# Designing an antibody Fv against a DUF1797 domain-containing protein from Bacillales

Target sequence: MSQLMGIIQRLKTLQEQDQSGEVPSRFFELNGKRVCQVKYFGTNDTFELEVYDKDQKPQKYPFDNIDMTAIEIYELLQEENNNQA

Starting Fv, with heavy (H:) and light (L:) chains each numbered sequentially: VH: EVQLQESGPSLVKPSQTLSLTCSVTGDSIDIGLLSWIRKFPGNKLEYMGYIFIYDYTYYHPSLKSRISITRDTSKNQYYLQLNSVTTEDTATYYCASHGFVVWGAGTTVTVSS VL: DIVLTQSPATLSVTPGDSVSLSCRASQSVYKVLHWYQQKSHESPRLLIKYASTLLSGIPSRFSGSGSGTDFTLSINSVETEDFGMYFCQQSSKTPYTFGGGTKLEIK

Predicted starting complex, target first:
Amino acid sequence: MSQLMGIIQRLKTLQEQDQSGEVPSRFFELNGKRVCQVKYFGTNDTFELEVYDKDQKPQKYPFDNIDMTAIEIYELLQEENNNQA
Amino acid sequence: EVQLQESGPSLVKPSQTLSLTCSVTGDSIDIGLLSWIRKFPGNKLEYMGYIFIYDYTYYHPSLKSRISITRDTSKNQYYLQLNSVTTEDTATYYCASHGFVVWGAGTTVTVSS
Amino acid sequence: DIVLTQSPATLSVTPGDSVSLSCRASQSVYKVLHWYQQKSHESPRLLIKYASTLLSGIPSRFSGSGSGTDFTLSINSVETEDFGMYFCQQSSKTPYTFGGGTKLEIK
């Protein structure tokens, strides 16, 4: 589960970024393809996961839980990895 | 594919500790996150908590003083402890994988004198 | 805590009828709401995730809609194997909560 811990650390970094400016965010990619983006809203301790679909408008899912956010990102990356194989 | 199976006593006396085991078997044991859920008489479901990687845990606030969720990765087993039980803890207890796609069969626990 | 209220508590229908089950949240859960079926002596079975995404292997007569606080599970032309309990569940905000359930039974 080292990949999952890496995702957790990236999410923790968003929580610790300066909250007074722009909303902290990070893209997750596989082989140059953007799979999702996560934003952290410190005012309500919420991660907003934005999921990219082929030619559809991205879907957004807010979570107040870092662990659930991390495992959802992990699953999206695994699905993309299977698709590229 | 992954299978989950709960085990433990079917009868526990009030004030005792309820201890349950969730055993994981199958080709892939990549659960990531293991949850405990219980269903009371009358079909009401309660999410109790989870254990995640590096033993990160979450507990329902109403159970926080009495609950412990742990694991033994070498045995592919997860554990639920619920201290100081009362008759209101009588329920069917389930373990479930993340996303709640794979559930155990459930184990019914009665708390009675 | 976010309270999920399901209605009706019991729904009696004849196979072939089309039905809608309601789930209402006490505050917005956005689209982070899921639907489960539980038949007698079985574990819950996830049908729909994120309000409207049907899981692989679930019959297409099941569909979900809604966002925010009002959600609907629809079954087009109920079959005999569909009778049982249906629960909604939200995972947007801790603590995660379930609705009280709707029993779908034969008339």
């Amino acid at each position: 589960m080292s990949q999952l811990m890496g995702i957790i650390q990236r999410l923790k970094t968003l929580q610790e970024q300066d909250q007074s400016g722009e909303v902290p965010s990070r893209f997750f990619e596989l082989n140059g393809k953007r799979v999702c983006q996560v934003k952290y809203f410190g005012t309500n301790d919420t991660f907003e996961l934005e999921v990219y679909d082929k030619d559809q408008k991205p879907q957004k899912y807010p979570f107040d839980n870092i662990d659930m956010t991390a495992i959802e990102i992990y699953e999206l990356l695994q699905e993309e990895n299977n698709n590229q194989a | 594919e992954v299978q989950l199976q709960e085990s433990g006593p079917s009868l526990v006396k009030p004030s005792q500790t309820l201890s349950l085991t969730c055993s994981v078997t199958g080709d892939s044991i990549d659960i990531g996150l293991l949850s405990w859920i219980r269903k009371f008489p009358g079909n009401k479901l309660e999410y109790m908590g989870y254990i995640f990687i590096y033993d990160y845990t979450y507990y329902h606030p109403s159970l926080k003083s009495r609950i412990s969720i742990t694991r033994d990765t070498s045995k592919n087993q997860y554990y639920l402890q619920l201290n100081s039980v009362t008759t209101e803890d009588t329920a069917t207890y389930y373990c479930a994988s993340h996303g709640f796609v794979v559930w155990g069969a459930g184990t019914t626990v009665t708390v009675s004198s | 805590d976010i309270v999920l209220t399901q209605s009706p508590a019991t729904l009696s229908v004849t196979p072939g009828d089309s039905v809608s089950l309601s789930c209402r949240a006490s505050q917005s859960v956005y689209k982070v709401l899921h639907w489960y079926q539980q038949k007698s002596h079985e574990s819950p079975r996830l049908l729909i995730k994120y309000a409207s995404t049907l899981l692989s292997g679930i019959p297409s007569r099941f569909s979900g809609s809604g966002s925010g606080t009002d959600f609907t599970l629809s079954i087009n032309s109920v079959e005999t194997e569909d009778f049982g309990m249906y629960f909604c569940q939200q995972s947007s905000k801790t603590p995660y909560t379930f609705g009280g359930g709707t029993k779908l039974e034969i008339k």

All structures and binding changes described here are computer predictions, not laboratory measurements.

## 1. Substitutions at H:33, H:53 and H:56

The first mutant is H:Leu33→Tyr/H:Ile53→Val/H:Tyr56→Asn. H:Leu33, in CDR-H1, rests against Met68 of the target, whose residues carry no prefix. In CDR-H2, H:Ile53 covers Met1, Leu4 and Met5, while H:Tyr56 grazes Lys12 and Asp67.

Against the starting design, this mutant likely loses on binding and is set aside. H:Tyr33 reaches Ile71 as well as Met68, and H:His98 gains a hydrogen bond to Glu75, but H:Val53 keeps only Met1 and H:Asn56 merely brushes Asp67. Lost hydrophobic coverage or an oversized ring at H:33 could be responsible.

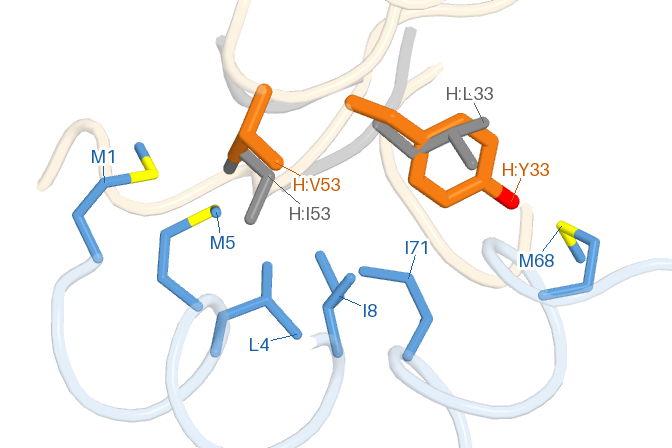
H:Ile53→Val and H:Leu33→Tyr near Met1, Leu4, Met5, Met68 and Ile71, with old side chains gray, new ones orange and target residues blue. Only one of the repeated predictions is pictured each time, with dashes for its possible hydrogen bonds; the description keeps to bonds found in a majority of the models.

## 2. Substitutions at H:32 and H:54

In H:Gly32→Leu/H:Tyr54→Leu, the CDR-H1 glycine only skims Met1 and Ile71, and the CDR-H2 tyrosine lies against Met5.

The thing to know about this pair is that it is predicted to strengthen the interaction, and the mutant becomes the working design. H:Leu32 settles against Ile71 and Tyr74, H:Leu54 retains Met5, and H:Leu33 now reaches Ile71. Putting a hydrophobic side chain where there was none plausibly buries more of the target helix, although either substitution could contribute.

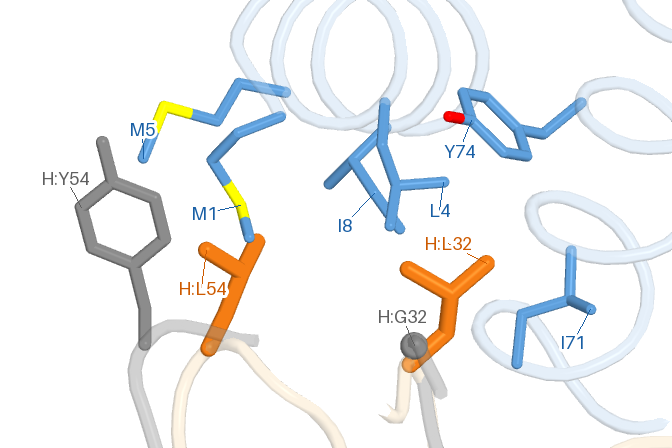
H:Gly32→Leu and H:Tyr54→Leu with target residues Met1, Met5, Ile71 and Tyr74.

## 3. Substitutions at H:50 and H:52

H:Tyr50→Ile/H:Phe52→Glu replaces two CDR-H2 aromatics. H:Tyr50 hydrogen-bonds to Asn65 and Asp67 and leans on Met68, while H:Phe52 sits among Leu4, Ile8, Asp67 and Ile71.

Binding-wise, the mutant is predicted to be severely impaired, so the working design stands. The Fv shifts on the target, leaving H:Ile50 against Ile71 and H:Glu52 against Leu4 alone. Isoleucine cannot supply the tyrosine's hydrogen bonds, and glutamate brings negative charge to a largely hydrophobic site beside Asp67. Both probably hurt.

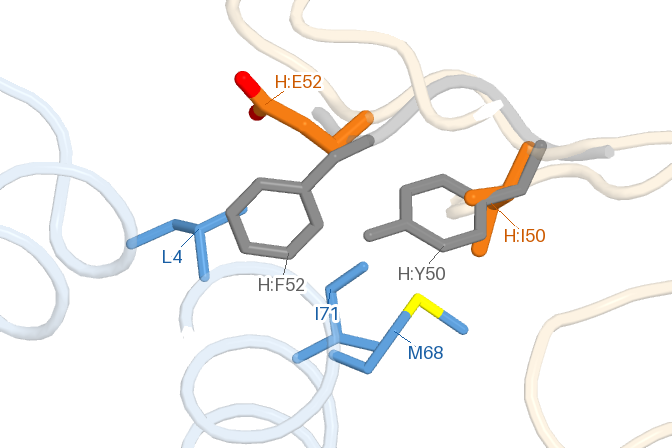
H:Phe52→Glu and H:Tyr50→Ile near Leu4, Met68 and Ile71, with the earlier binder laid onto the new pose.

## 4. Substitutions at L:29 and L:94

The next mutant is L:Val29→Ile/L:Thr94→Leu. L:Val29, in CDR-L1, has no lasting target contact. L:Thr94, in CDR-L3, lies against Asp64 and hydrogen-bonds to it through both backbone and side chain.

The expectation is that this pair weakens binding, and it is not kept. L:Ile29 stays clear of the target. L:Leu94 preserves the backbone bond and meets Asn65, but has no hydroxyl to offer Asp64. This comparison cannot show whether that loss or the extra bulk at L:29 matters.

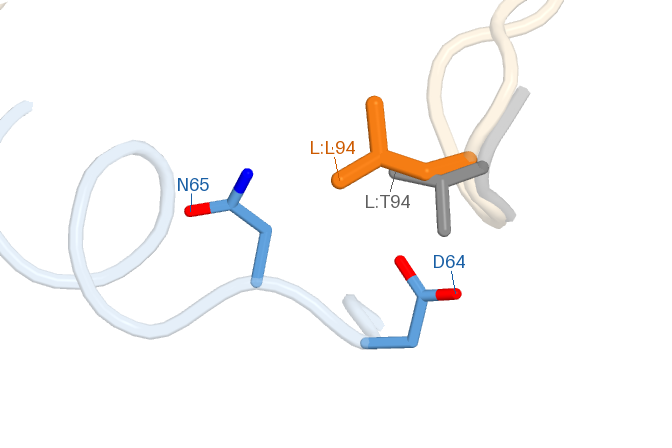
L:Thr94→Leu beside target residues Asp64 and Asn65.

## 5. Substitutions at L:31, L:50 and L:96

L:Lys31→Asn/L:Tyr50→Asn/L:Tyr96→Ile alters all three light-chain CDRs. L:Lys31 touches Tyr61, and L:Tyr96 touches Met68. L:Tyr50 spans Tyr61, Phe63 and Glu72, hydrogen-bonding to the glutamate.

Against the working design, this mutant likely loses on binding and is dropped. L:Asn31 adds a hydrogen bond to Gln59 and L:Ile96 still meets Met68, but L:Asn50 retains only Tyr61, and H:Leu33 loses Met68. A plausible cause is that asparagine is too short to bridge the target's strand and helix as L:Tyr50 does.

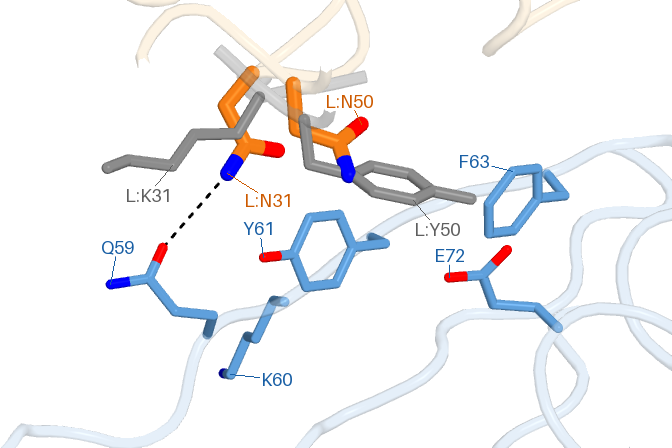
L:Tyr50→Asn and L:Lys31→Asn with target residues Gln59, Tyr61, Phe63 and Glu72.

## 6. Substitution at H:56

H:Tyr56→Ser changes a CDR-H2 residue that, in the working design, hydrogen-bonds to Lys12.

Taken alone, this substitution is predicted to strengthen the interaction, and it is carried forward. H:Ser56 exchanges Lys12 for a hydrogen bond to Asp67, which H:Tyr50 also engages. The short side chain seems to place its hydroxyl well for this carboxylate, which asparagine only brushed in mutant 1.

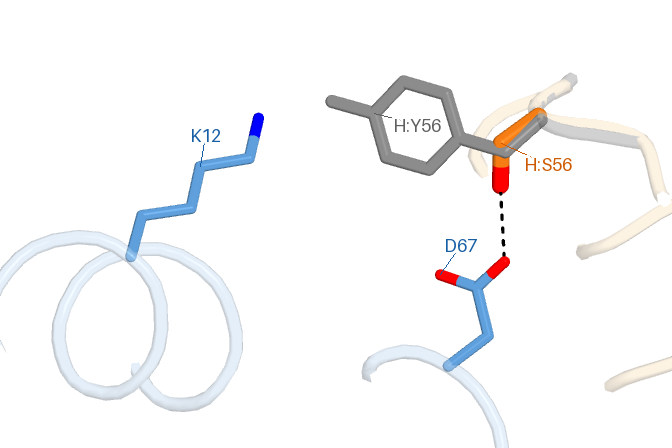
H:Tyr56→Ser with target residues Lys12 and Asp67.

## 7. Substitutions at H:32, H:33 and L:50

In H:Leu32→Trp/H:Leu33→Phe/L:Tyr50→Leu, the original H:Leu32 contacts Ile71 and Tyr74, and H:Leu33 contacts Met68 and Ile71. L:Tyr50 bridges Tyr61, Phe63 and Glu72.

Modelled binding is impaired, and the working design stays. H:Phe33 keeps its partners, but H:Trp32 loses Ile71, and L:Leu50 gives up Phe63 and the hydrogen bond to Glu72. A new salt bridge from L:Lys49 to Glu72 and wider contact by H:Ile53 evidently do not compensate. The larger rings may fit the helix poorly, or the missing tyrosine may dominate.

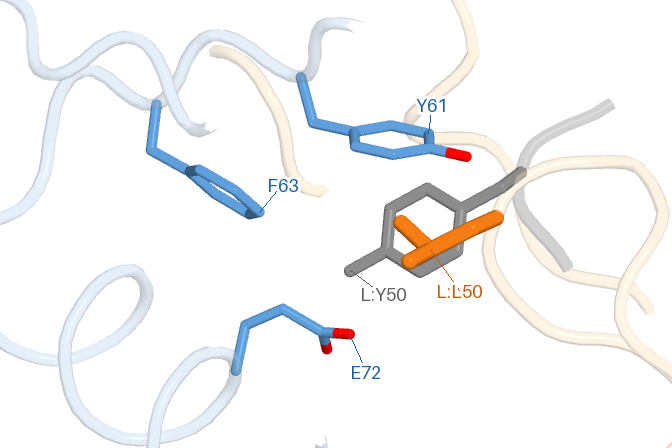
L:Tyr50→Leu with target residues Tyr61, Phe63 and Glu72.

## 8. Substitutions at H:29, L:30 and L:53

H:Ile29→Glu/L:Tyr30→Gly/L:Thr53→Gln involves CDR-H1, CDR-L1 and CDR-L2. Of the original residues, only L:Tyr30 has a steady partner, Pro62.

The expectation is that this combination strengthens binding, and all three substitutions enter the working design. H:Glu29 remains off the target, L:Gly30 skims Pro62 and L:Gln53 grazes Tyr61. L:Val32 now rests on Pro62, so removing the ring may let CDR-L1 settle closer. The contacts explain little beyond that, and no single substitution can be credited.

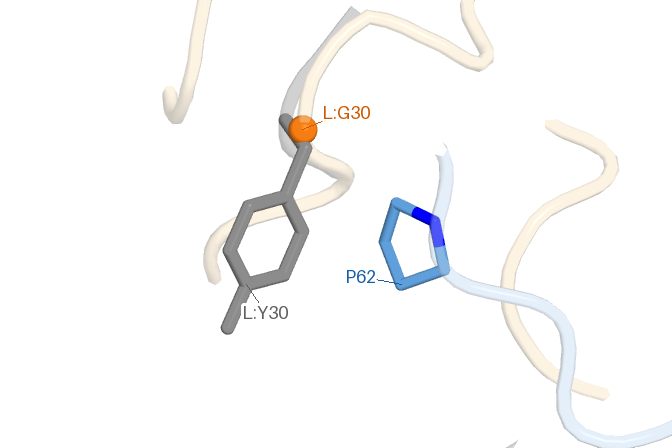
L:Tyr30→Gly beside target residue Pro62.

## 9. Substitutions at L:29 and L:94

L:Val29→Ile/L:Thr94→Leu returns in the updated working design. L:Val29 now brushes Pro62, and L:Thr94 holds Asp64 as before.

Against the working design, the pair likely ties on binding and is not adopted. L:Ile29 also brushes Pro62, L:Leu94 again keeps the backbone bond and meets Asn65, and H:Tyr50 loses Met68. The contacts do not explain the difference from mutant 4, but the pair's effect appears to depend on its surroundings.

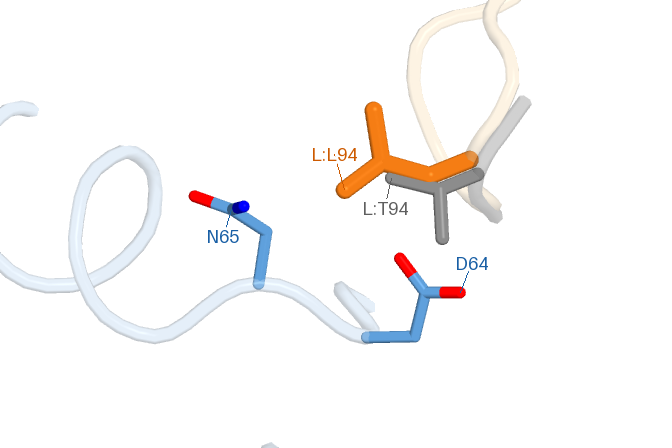
L:Thr94→Leu near target residues Asp64 and Asn65.

## 10. Substitutions at H:32, H:50 and L:94

H:Leu32→Met/H:Tyr50→Thr/L:Thr94→Pro changes three interface residues. H:Leu32 covers Ile71 and Tyr74, H:Tyr50 engages Asn65, Asp67 and Met68, and L:Thr94 bonds to Asp64.

This combination is predicted to weaken the interaction greatly and is discarded. No reliable pose emerges, so there are no new contacts to interpret. On chemical grounds, threonine lacks tyrosine's reach, and proline has neither a backbone NH nor a hydroxyl to donate to Asp64. Either could destabilize the interface, and the part played by methionine is unknown.

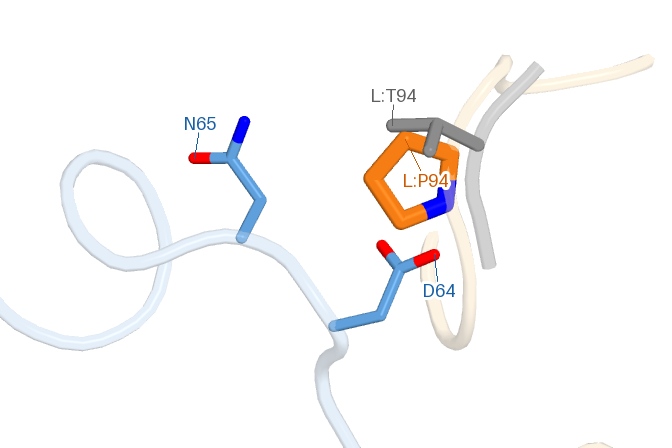
L:Thr94→Pro near Asp64 and Asn65, with the mutant laid onto the earlier design's pose.

## 11. Substitutions at H:34 and L:94

H:Leu34→Ile/L:Thr94→Leu pairs a CDR-H1 position that has no steady target contact with the threonine bonded to Asp64.

Binding-wise, the mutant is predicted to be essentially unchanged, and the working design stands. H:Ile34 also stays off the target, while L:Leu94 keeps the backbone bond and touches Asn65. That contact may offset the missing hydroxyl.

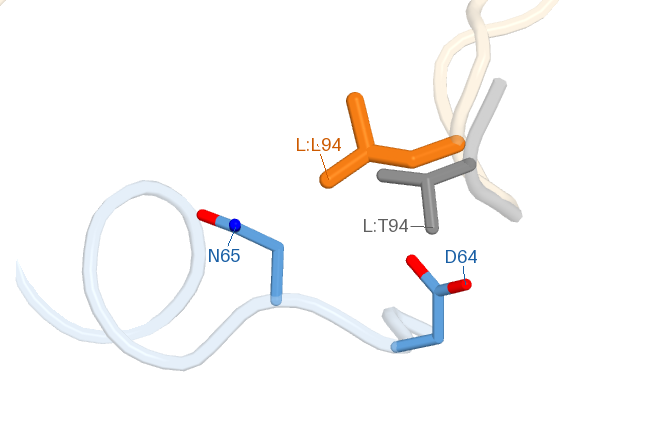
L:Thr94→Leu with target residues Asp64 and Asn65.

## 12. Substitutions at H:32, H:53 and L:30

In H:Leu32→Lys/H:Ile53→Trp/L:Gly30→Ile, the outgoing leucine contacts Ile71 and Tyr74, the isoleucine at this stage contacts Met1, and the glycine skims Pro62.

The expectation is that these substitutions weaken binding, and none is kept. Yet contacts spread: H:Lys32 adds Leu4, H:Trp53 trades Met1 for Ser2, Leu4 and Met5, L:Ile30 presses on Pro62, and H:Leu54 reaches Ile8. The cost may come from placing a charge among hydrophobic residues, or from crowding at the other sites. More contact need not mean a better fit.

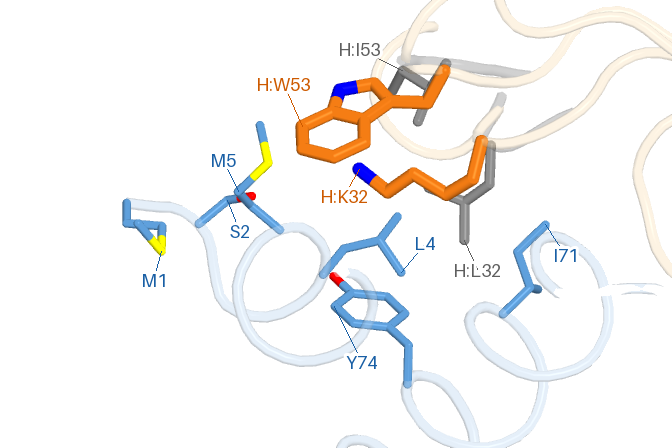
H:Leu32→Lys and H:Ile53→Trp with target residues Met1, Ser2, Leu4, Met5, Ile71 and Tyr74.

## 13. Substitution at L:94

L:Thr94→Leu now appears alone, replacing the residue whose backbone and hydroxyl both bond to Asp64.

Against the working design, it likely ties on binding, so threonine stays. Leucine retains the backbone bond and meets Asn65, while H:Tyr50 loses Met68. The hydroxyl therefore seems dispensable in this design. The backbone bond, present in every leucine mutant, may be the more important feature.

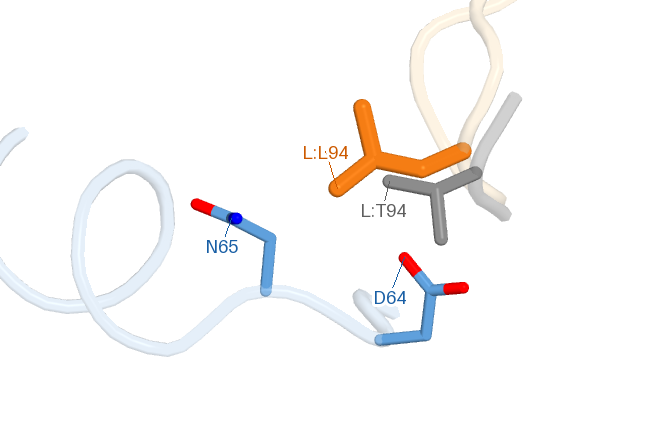
L:Thr94→Leu next to target residues Asp64 and Asn65.

## 14. Substitution at L:92

L:Ser92→Thr adds a methyl group in CDR-L3. The serine hydrogen-bonds to the backbone of Pro62, and its own backbone pairs with that of Asp64.

The thing to know about this substitution is that it is predicted to leave the interaction much as it was, and it is not adopted. L:Thr92 preserves these bonds and also rests against Pro62. The hydroxyl seems to serve equally well on either residue, with the methyl adding little.

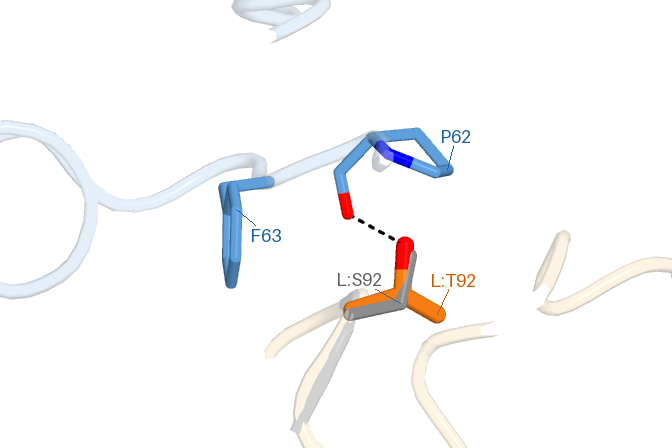
L:Ser92→Thr with target residues Pro62 and Phe63.

## 15. Substitution at H:33

H:Leu33→Pro replaces the CDR-H1 side chain that covers Met68 and Ile71.

Predicted binding is impaired, so leucine stays. H:Pro33 reaches only Met68, its neighbor H:Leu32 loses Ile71 and Tyr74, and H:Tyr50 loses Asn65. H:Ile53 gains Leu4, Met5 and Ile8, apparently without making up the difference. Proline's constrained backbone probably reshapes the loop, so its effect extends beyond its own side chain.

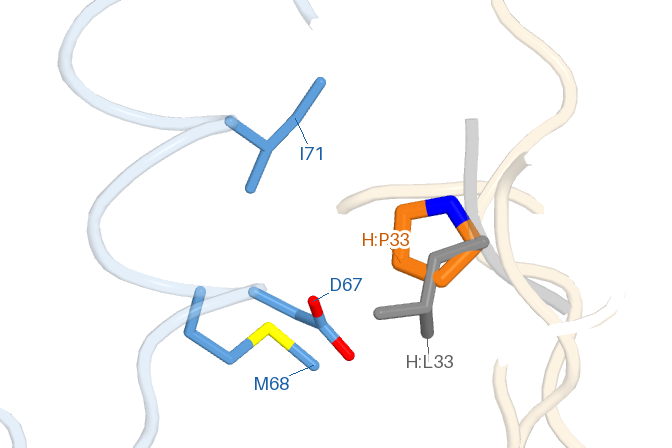
H:Leu33→Pro with target residues Asp67, Met68 and Ile71.

## The resulting design

The best design is mutant 8, which carries H:Ile29→Glu/H:Gly32→Leu/H:Tyr54→Leu/H:Tyr56→Ser/L:Tyr30→Gly/L:Thr53→Gln. It is predicted to bind far better than the starting Fv, and its interface is modelled with confidence.

Final sequence: VH: EVQLQESGPSLVKPSQTLSLTCSVTGDSEDILLLSWIRKFPGNKLEYMGYIFILDSTYYHPSLKSRISITRDTSKNQYYLQLNSVTTEDTATYYCASHGFVVWGAGTTVTVSS VL: DIVLTQSPATLSVTPGDSVSLSCRASQSVGKVLHWYQQKSHESPRLLIKYASQLLSGIPSRFSGSGSGTDFTLSINSVETEDFGMYFCQQSSKTPYTFGGGTKLEIK

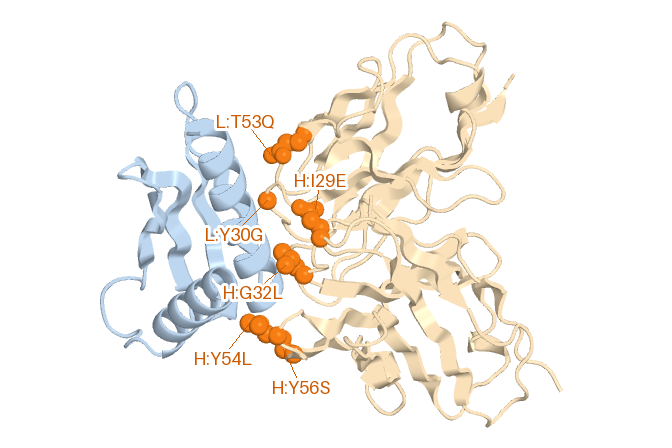
The final complex, with the target pale blue, the binder pale orange and side chains that differ from the start as orange spheres.

## What this target wants

On the target's helical face, the predictions favor moderately sized hydrophobic side chains. Leucines at H:32 and H:33 cover Met68, Ile71 and Tyr74, while H:Phe52, H:Ile53 and H:Leu54 cover Met1, Leu4, Met5 and Ile8. Around Asn65 and Asp67 they favor hydroxyl groups, a long-reaching tyrosine at H:50 and a short serine at H:56. H:His98 adds a hydrogen bond to Glu75.

Along the strand, they favor L:Tyr50 bridging Tyr61, Phe63 and Glu72, with L:Val32 alongside and, more tentatively, glycine at L:30. CDR-L3 holds Pro62 and Asp64 largely through backbone bonds, accepting serine or threonine at L:92 and, in the final design, threonine or leucine at L:94.

The clearest single substitution to avoid is proline at H:33. The predictions also disfavor replacing either position-50 tyrosine, putting charge at H:32 or H:52, bulky rings at H:32, H:33 or H:53, and proline at L:94, though these appear only in combination with other substitutions.